Editing an antibody Fv against muconolactone Delta-isomerase

The target was muconolactone Delta-isomerase from Pseudomonas putida: MLFHVKMTVKLPVDMDPAKATQLKADEKELAQRLQREGTWRHLWRIAGHYANYSVFDVSSVEACNDTLMQLPLFPYMDIEVDGLCRHPSSIHSDDR

The starting Fv was: VH: EVQLVQSGAEVKKPGSSVKVSCKASGYNFLDYIISWVRQAPGQGLEWMGEINTYHDITYYAQKFQGRVTITADESTSTAYMELSSLRSEDTAVYYCARTNPVALVFDYWGQGTLVTVSS VL: NFMLTQPHSVSESPGKTVTISCTRSSGSISNYFLQWYQQRPGSAPTTVIYRADKRPSGVPDRFSGSIDSSSNSASLTISGLKTEDEADYYCQSFDFKLDSIVFGGGTKLTVL

This is the structural model for those sequences.
Amino acid sequence: MLFHVKMTVKLPVDMDPAKATQLKADEKELAQRLQREGTWRHLWRIAGHYANYSVFDVSSVEACNDTLMQLPLFPYMDIEVDGLCRHPSSIHSDDR
Amino acid sequence: EVQLVQSGAEVKKPGSSVKVSCKASGYNFLDYIISWVRQAPGQGLEWMGEINTYHDITYYAQKFQGRVTITADESTSTAYMELSSLRSEDTAVYYCARTNPVALVFDYWGQGTLVTVSS
Amino acid sequence: NFMLTQPHSVSESPGKTVTISCTRSSGSISNYFLQWYQQRPGSAPTTVIYRADKRPSGVPDRFSGSIDSSSNSASLTISGLKTEDEADYYCQSFDFKLDSIVFGGGTKLTVL
Repeated sequence: MLFHVKMTVKLPVDMDPAKATQLKADEKELAQRLQREGTWRHLWRIAGHYANYSVFDVSSVEACNDTLMQLPLFPYMDIEVDGLCRHPSSIHSDDR
Repeated sequence: EVQLVQSGAEVKKPGSSVKVSCKASGYNFLDYIISWVRQAPGQGLEWMGEINTYHDITYYAQKFQGRVTITADESTSTAYMELSSLRSEDTAVYYCARTNPVALVFDYWGQGTLVTVSS
Repeated sequence: NFMLTQPHSVSESPGKTVTISCTRSSGSISNYFLQWYQQRPGSAPTTVIYRADKRPSGVPDRFSGSIDSSSNSASLTISGLKTEDEADYYCQSFDFKLDSIVFGGGTKLTVL
């Protein structure tokens, strides 16, 4: 099942810089692993913002939620999720 | 309740193969990875490999590459591990474990399957 | 390949605190997820710490984990030791380069 996800990150301005660095490193490691295995199918920087548009490919809505809630930066994110289905006008076989 | 139920103990001769099954219940089989871990008598834990059941992707420890095959059957919620060209040092308890695909933790373990390799 | 090195055994008295170390041989330990498992004799392992310092539901808060980047090691600390804590303890990490999981050699904790 595909999910379109918008993640907007808002770190506290007074966050310990060492903590912020570690959270970003942990997030990067996890994001790269999930991309390699196909779970995090697309990841795009929203230009000018600490935010992304992503597509997740997971087995269920519960799996999608569990994945997002376990991201190291989750406590500092605003997240919007839309379920995707195949569009009847789609011509690409991987639009599923 | 989550359960992983493995096939029974086996006695094998050197040079043969063994196939251990792991039947999962109590959760959506496609939501989690199944890993295989072995433990020789009096020894530590040794990861053998894993299968992502949704993406159908396998990873094998380098030590077992070429001898181990891990598969899954979604219709029966069952994972399998086959180890070929058995040697006496392959005598161990073989565990399947459910791996959280995000936290990379083994949160539920099967009961273990003793495989004894002797002539 | 990298290795996770643990002491073979540690011992301490009930009510005291013990620390079990886990040292990664190559690559920074803080760049990879690290877990701790408890295994009692005759049983499958159970998780006591994941992602270096997080406890699963049901694990007492006397179990804690930490990372020391300068020594490239992780530590499992058990305070208020109880006799039921006598077990083997394993650390575990992941290597994206090899797409593999590695366990430490294990530590036998004796509660005297």

Binder residues carry HC (heavy chain) or LC (light chain) and are numbered sequentially along each chain; unprefixed residues are the target's. The site spanned helical residues from Gln22 to Glu37 and Ala63 to Gln70, with adjoining strands and loops. HC Tyr54 and HC His55 met Asp57, HC Val102 lay against Leu30, and LC Phe94 and LC Phe96 flanked Arg33. All structures and outcomes here were computed, with designs judged at the predicted interface, and none was measured.

The first trial combined HC L30N and HC Y54W. HC Leu30 hydrogen-bonded through its backbone to Ser59, and HC Tyr54 bonded to Asp57 and the backbones of Met1 and Val58. Predicted binding was about the same, so the starting design remained the running best. The Ser59 bond survived, as backbone bonds often do. The tryptophan lost the Met1 and Val58 bonds but still bonded to Asp57 and covered Val58 and Ser59, which may have sufficed.

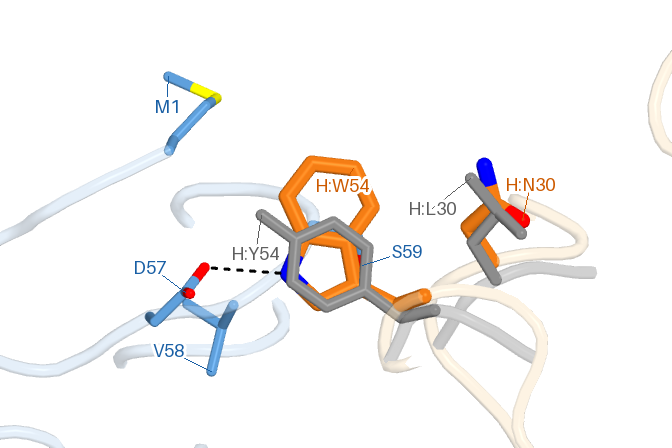
HC Y54W and HC L30N beside Met1, Asp57, Val58 and Ser59, with old side chains gray, new ones orange and target residues blue. The close-ups each come from a single predicted structure, whose polar contacts are dashed; some don't hold up in repeat predictions, and the text doesn't count them.

Next came HC H55Y and HC P101G. The histidine bonded to the backbones of Thr39 and Asp57, and the proline's backbone bonded to Arg33. The pair brought a large predicted loss and was dropped. The binder could not be placed reliably, so contacts cannot tell whether a bulkier ring or a more flexible loop was responsible.

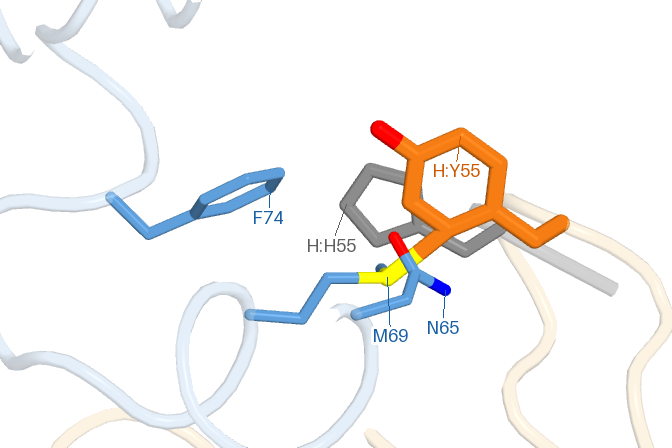
HC H55Y, with the old binder laid onto the new pose, near Asn65, Met69 and Phe74.

The third trial made HC N100T and HC V102T. The asparagine grazed Gln70, while the valine rested against Leu30, Thr67 and Gln70 and bonded through its backbone to Arg33. This design was predicted to bind far more tightly and became the running best. HC Thr100 stayed marginal, and HC Thr102 kept only Leu30 and Gln70. Elsewhere, HC Glu50 gained a salt bridge with Arg33, HC Asn52 a bond to Glu37, and HC His55 a bond to the Gly38 backbone. The benefit may have come from a resettled heavy chain, though neither edit was isolated.

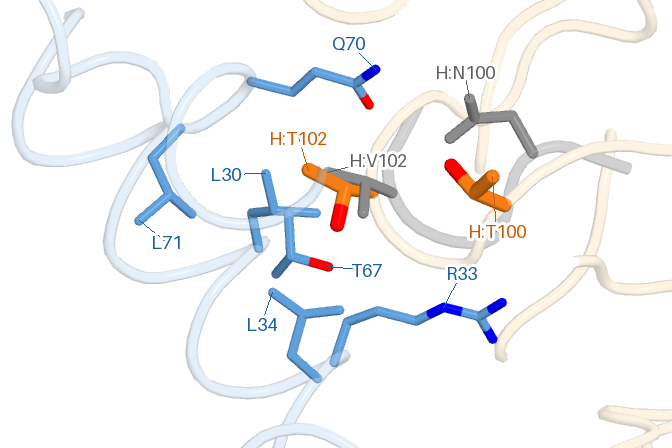
HC V102T and HC N100T among Leu30, Arg33, Thr67 and Gln70.

HC Y54I and HC Y59D then replaced, respectively, the tyrosine lying across Asp57 to Ser59 and one that brushed Arg33, Arg36 and Glu37. A large predicted loss ruled them out, and no dependable pose emerged. Isoleucine lacks the ring and hydrogen-bond donor shared by tyrosine and tryptophan, but a new negative charge near Glu37 could also have hurt.

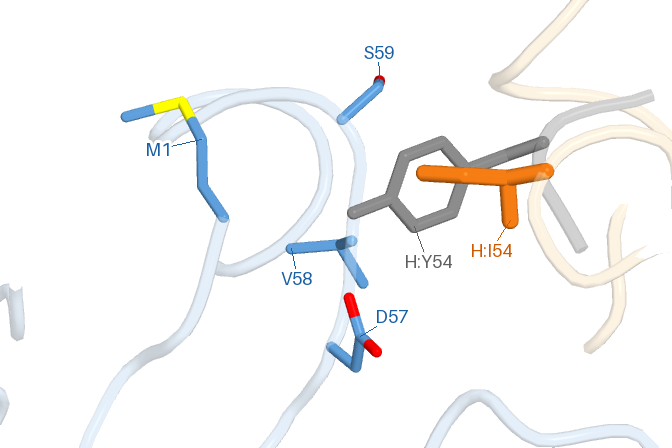
HC Y54I beside Met1, Asp57, Val58 and Ser59.

The fifth trial paired HC T53P with LC Y32R. The threonine had no lasting target contact, while the tyrosine bonded to the Gln70 backbone and leaned on Pro72. Predicted binding hardly moved, and neither edit was kept. The proline likewise stayed clear of the target, and the arginine reproduced the tyrosine's contacts, which probably explains the tolerance.

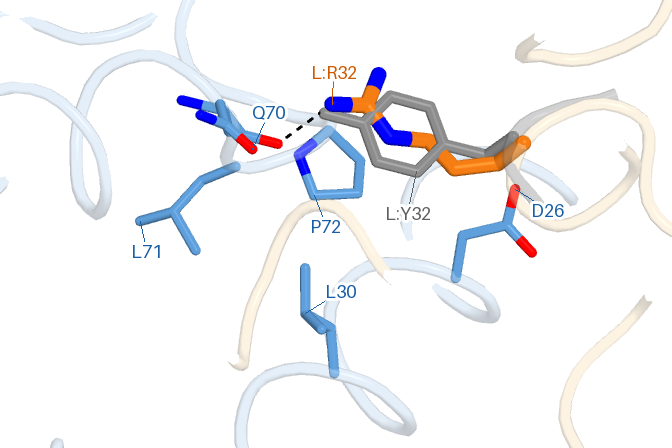
LC Y32R near Asp26, Gln70 and Pro72.

HC E50Q, HC Y59Q and LC F94Y all altered neighbours of Arg33: its glutamate partner, a glancing tyrosine and a phenylalanine lying against it. The prediction was essentially unchanged, and the running best stood. LC Tyr94 preserved the ring contact, HC Gln59 made no steady contact, and the salt bridge vanished. That bridge seemed dispensable here, perhaps because HC Thr102 gained bonds to Arg33 and Gln70.

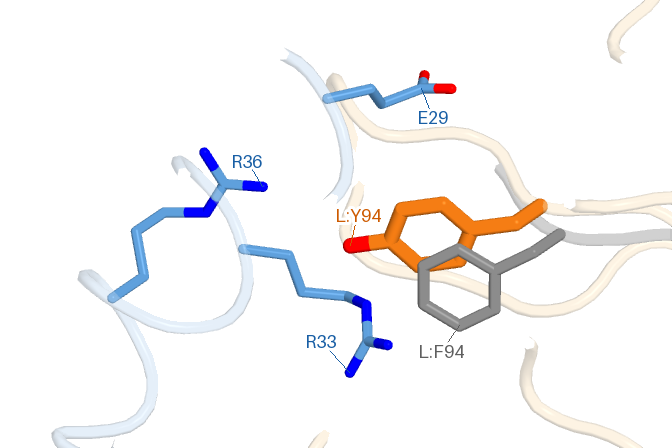
LC F94Y with Glu29, Arg33 and Arg36.

The seventh trial introduced HC A103T and HC L104F. The alanine's backbone bonded to Gln70, and the leucine only skimmed Leu30 and Arg33. A slight predicted gain made this the running best. HC Thr103 now rested on Gln70 and HC Phe104 on Leu30 and Arg33, while HC Tyr59 also closed against Arg33. The larger side chains plausibly filled spare room, with a flat ring suiting both leucine and the long arginine side chain.

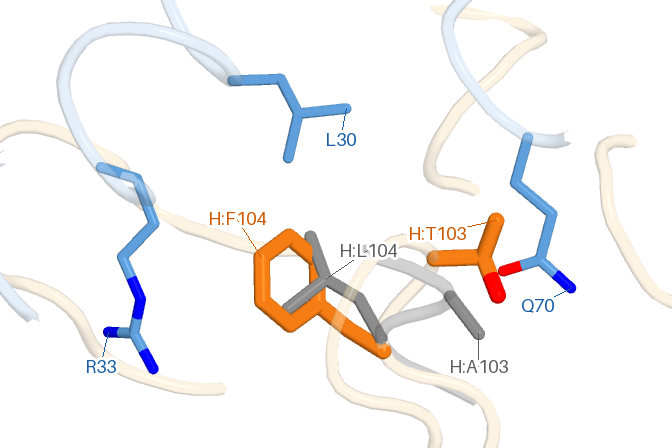
HC L104F and HC A103T with Leu30, Arg33 and Gln70.

The eighth trial combined HC H55Y, HC Y59A and LC F94Q. The histidine sat against Glu37, Gly38, Thr39 and Asp57, and the other rings against Arg33. The variant was predicted to bind far more weakly and was discarded, with no trustworthy pose to inspect. HC H55Y had again accompanied a large loss, suggesting that tyrosine fits poorly there, although stripping rings from around Arg33 was another possible cause.

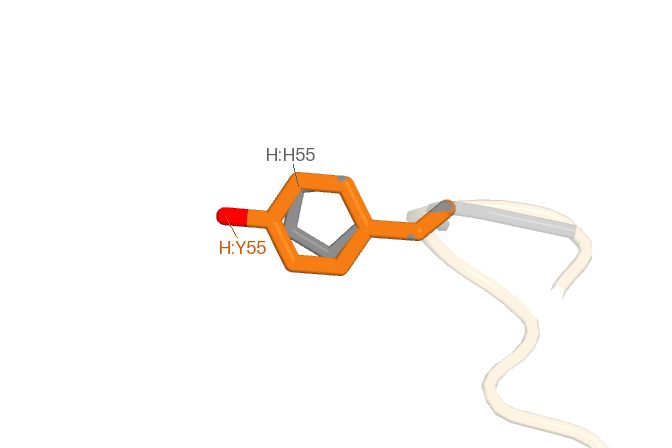
HC H55Y, with the old binder laid onto the new pose and no target residue near enough to draw.

HC H55K, HC Y59R and HC T102Q followed, changing that same histidine, the tyrosine against Arg33, and the threonine against Leu30 and Gln70. There was no clear predicted gain or loss, and the edits were left behind. HC Lys55 occupied the histidine's niche and formed a salt bridge with Asp57, while HC Gln102 reached Leu34 and bonded to Asp66. HC Arg59, however, put positive charge beside Arg33, possibly cancelling any benefit.

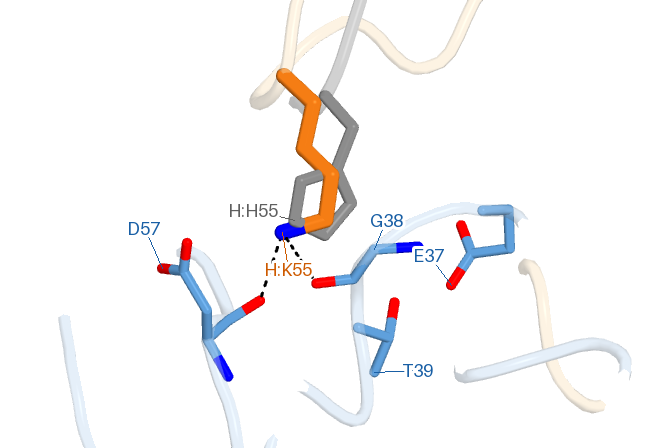
HC H55K among Glu37, Gly38, Thr39 and Asp57.

The tenth trial made HC D31Y and HC E50Y, replacing the aspartate bonded to Ser59 and Ser60 and the glutamate paired with Arg33. The result was a predicted loss, and the running best stayed. HC Tyr31 lay against Ala63 and Asp66 without the serine bonds, HC Tyr50 bonded to Arg33, and HC Phe104 lost its hold on Leu30 and Arg33. Since removing the salt bridge had been tolerated earlier, the missing serine bonds or disturbed packing seemed likelier causes.

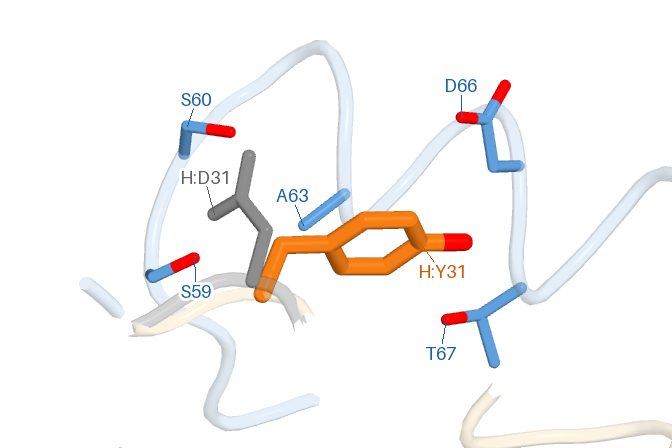
HC D31Y near Ser59, Ser60, Ala63 and Asp66.

HC L30T and LC I29N exchanged the leucine whose backbone bonded to Ser59 and an isoleucine at the fringe of Gln22. Predicted binding held level, and neither was adopted. HC Thr30 kept the bond, and LC Asn29 had no stable contact, suggesting that neither original side chain contributed much.

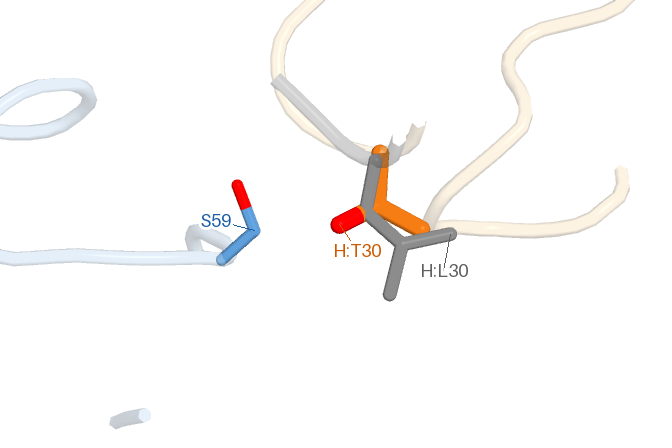
HC L30T beside Ser59.

The twelfth trial joined LC S28K to LC Y32R. The serine scarcely reached Gln22, while the tyrosine bonded to the Gln70 and Leu71 backbones and touched Pro72. The design was predicted to bind about as tightly as the running best, which was retained. LC Lys28 lay along Gln22 and bonded to it, while LC Arg32 lost the Leu71 bond, so small effects may have balanced.

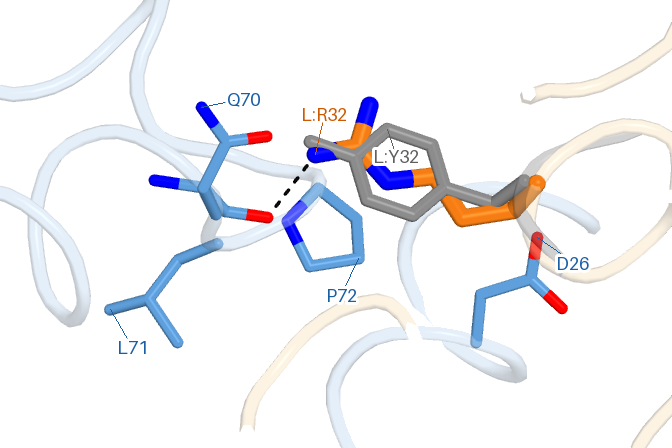
LC Y32R with Asp26, Gln70, Leu71 and Pro72.

LC Y32V and LC F33H altered that same tyrosine and the phenylalanine covering Asp26 and Leu30. This variant was predicted to bind more weakly and was set aside. The valine touched only Asp26 and the histidine only Leu30, and HC His55 lost its bonds to Thr39. Valine was perhaps too short to reach Gln70 and Pro72, though a more polar ring against Leu30 could equally have mattered.

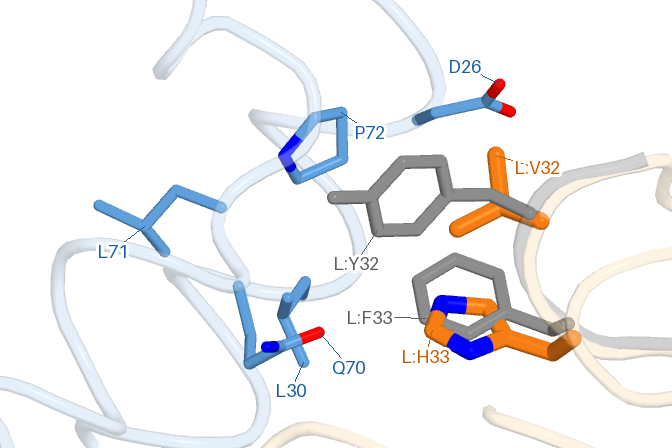
LC Y32V and LC F33H near Asp26, Leu30, Gln70 and Pro72.

The fourteenth trial combined LC S28K, LC Y32K and LC K97S, replacing the serine near Gln22, the tyrosine spanning Gln70 to Pro72, and a lysine without lasting target contact. It gave a slight predicted gain and became the running best. LC Lys28 again engaged Gln22, LC Lys32 lay against Asp26 and Pro72, and LC Arg51 took up a bond to the Gln70 backbone. Positive charge near Asp26 may have helped, but arginine at LC position 32 had brought no gain, so the cause remained uncertain.

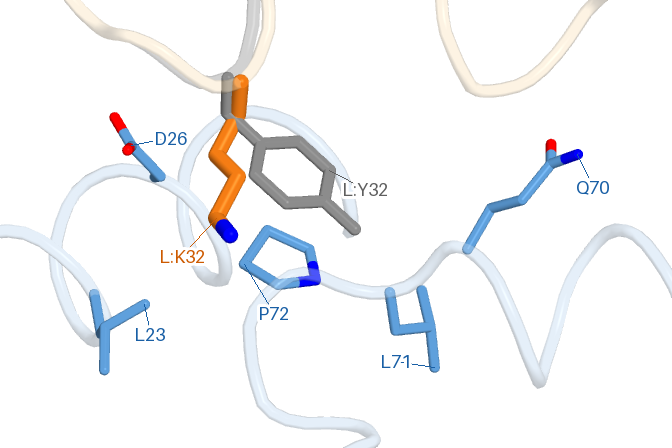
LC Y32K among Leu23, Asp26, Gln70 and Pro72.

That design was the overall best and was predicted to bind far more tightly than the start. It carried HC N100T, V102T, A103T and L104F, together with LC S28K, Y32K and K97S: VH: EVQLVQSGAEVKKPGSSVKVSCKASGYNFLDYIISWVRQAPGQGLEWMGEINTYHDITYYAQKFQGRVTITADESTSTAYMELSSLRSEDTAVYYCARTTPTTFVFDYWGQGTLVTVSS VL: NFMLTQPHSVSESPGKTVTISCTRSSGKISNKFLQWYQQRPGSAPTTVIYRADKRPSGVPDRFSGSIDSSSNSASLTISGLKTEDEADYYCQSFDFSLDSIVFGGGTKLTVL

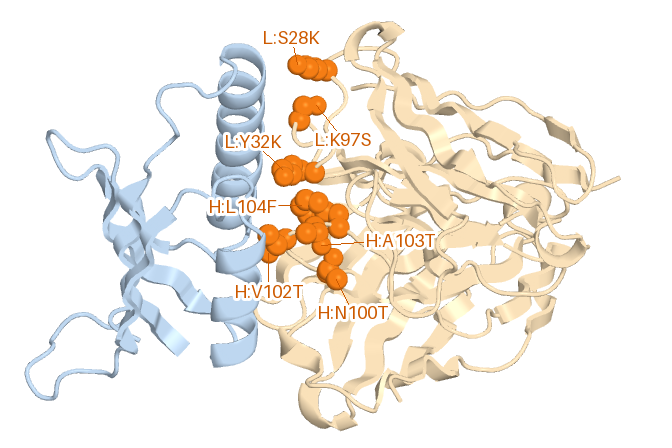
The whole final complex, with the target pale blue, the binder pale orange and side chains that differ from the start as orange spheres.

The predictions favored threonines at HC 100 and 102, the pair behind the largest gain, and more modestly HC Thr103 with HC Phe104, all facing the surface around Leu30, Arg33 and Gln70. Arg33 was best served by surrounding rings, at HC 59 and 104 and LC 94 and 96, and by the acids LC Asp99 and HC Glu50, although HC 50 and 59 tolerated glutamine. Around Asp57 to Ser60, the favored residues were aspartate at HC 31, a hydrogen-bonding aromatic at HC 54, and histidine or lysine at HC 55. The light chain fared best with phenylalanine at LC 33 and a side chain at LC 32 long enough to reach Pro72.

The predictions disfavored designs with tyrosine at HC 55, isoleucine at HC 54 with aspartate at HC 59, tyrosines at HC 31 and 50, or valine at LC 32 with histidine at LC 33. Because these edits were all tried alongside others, the warnings apply most firmly to the combinations.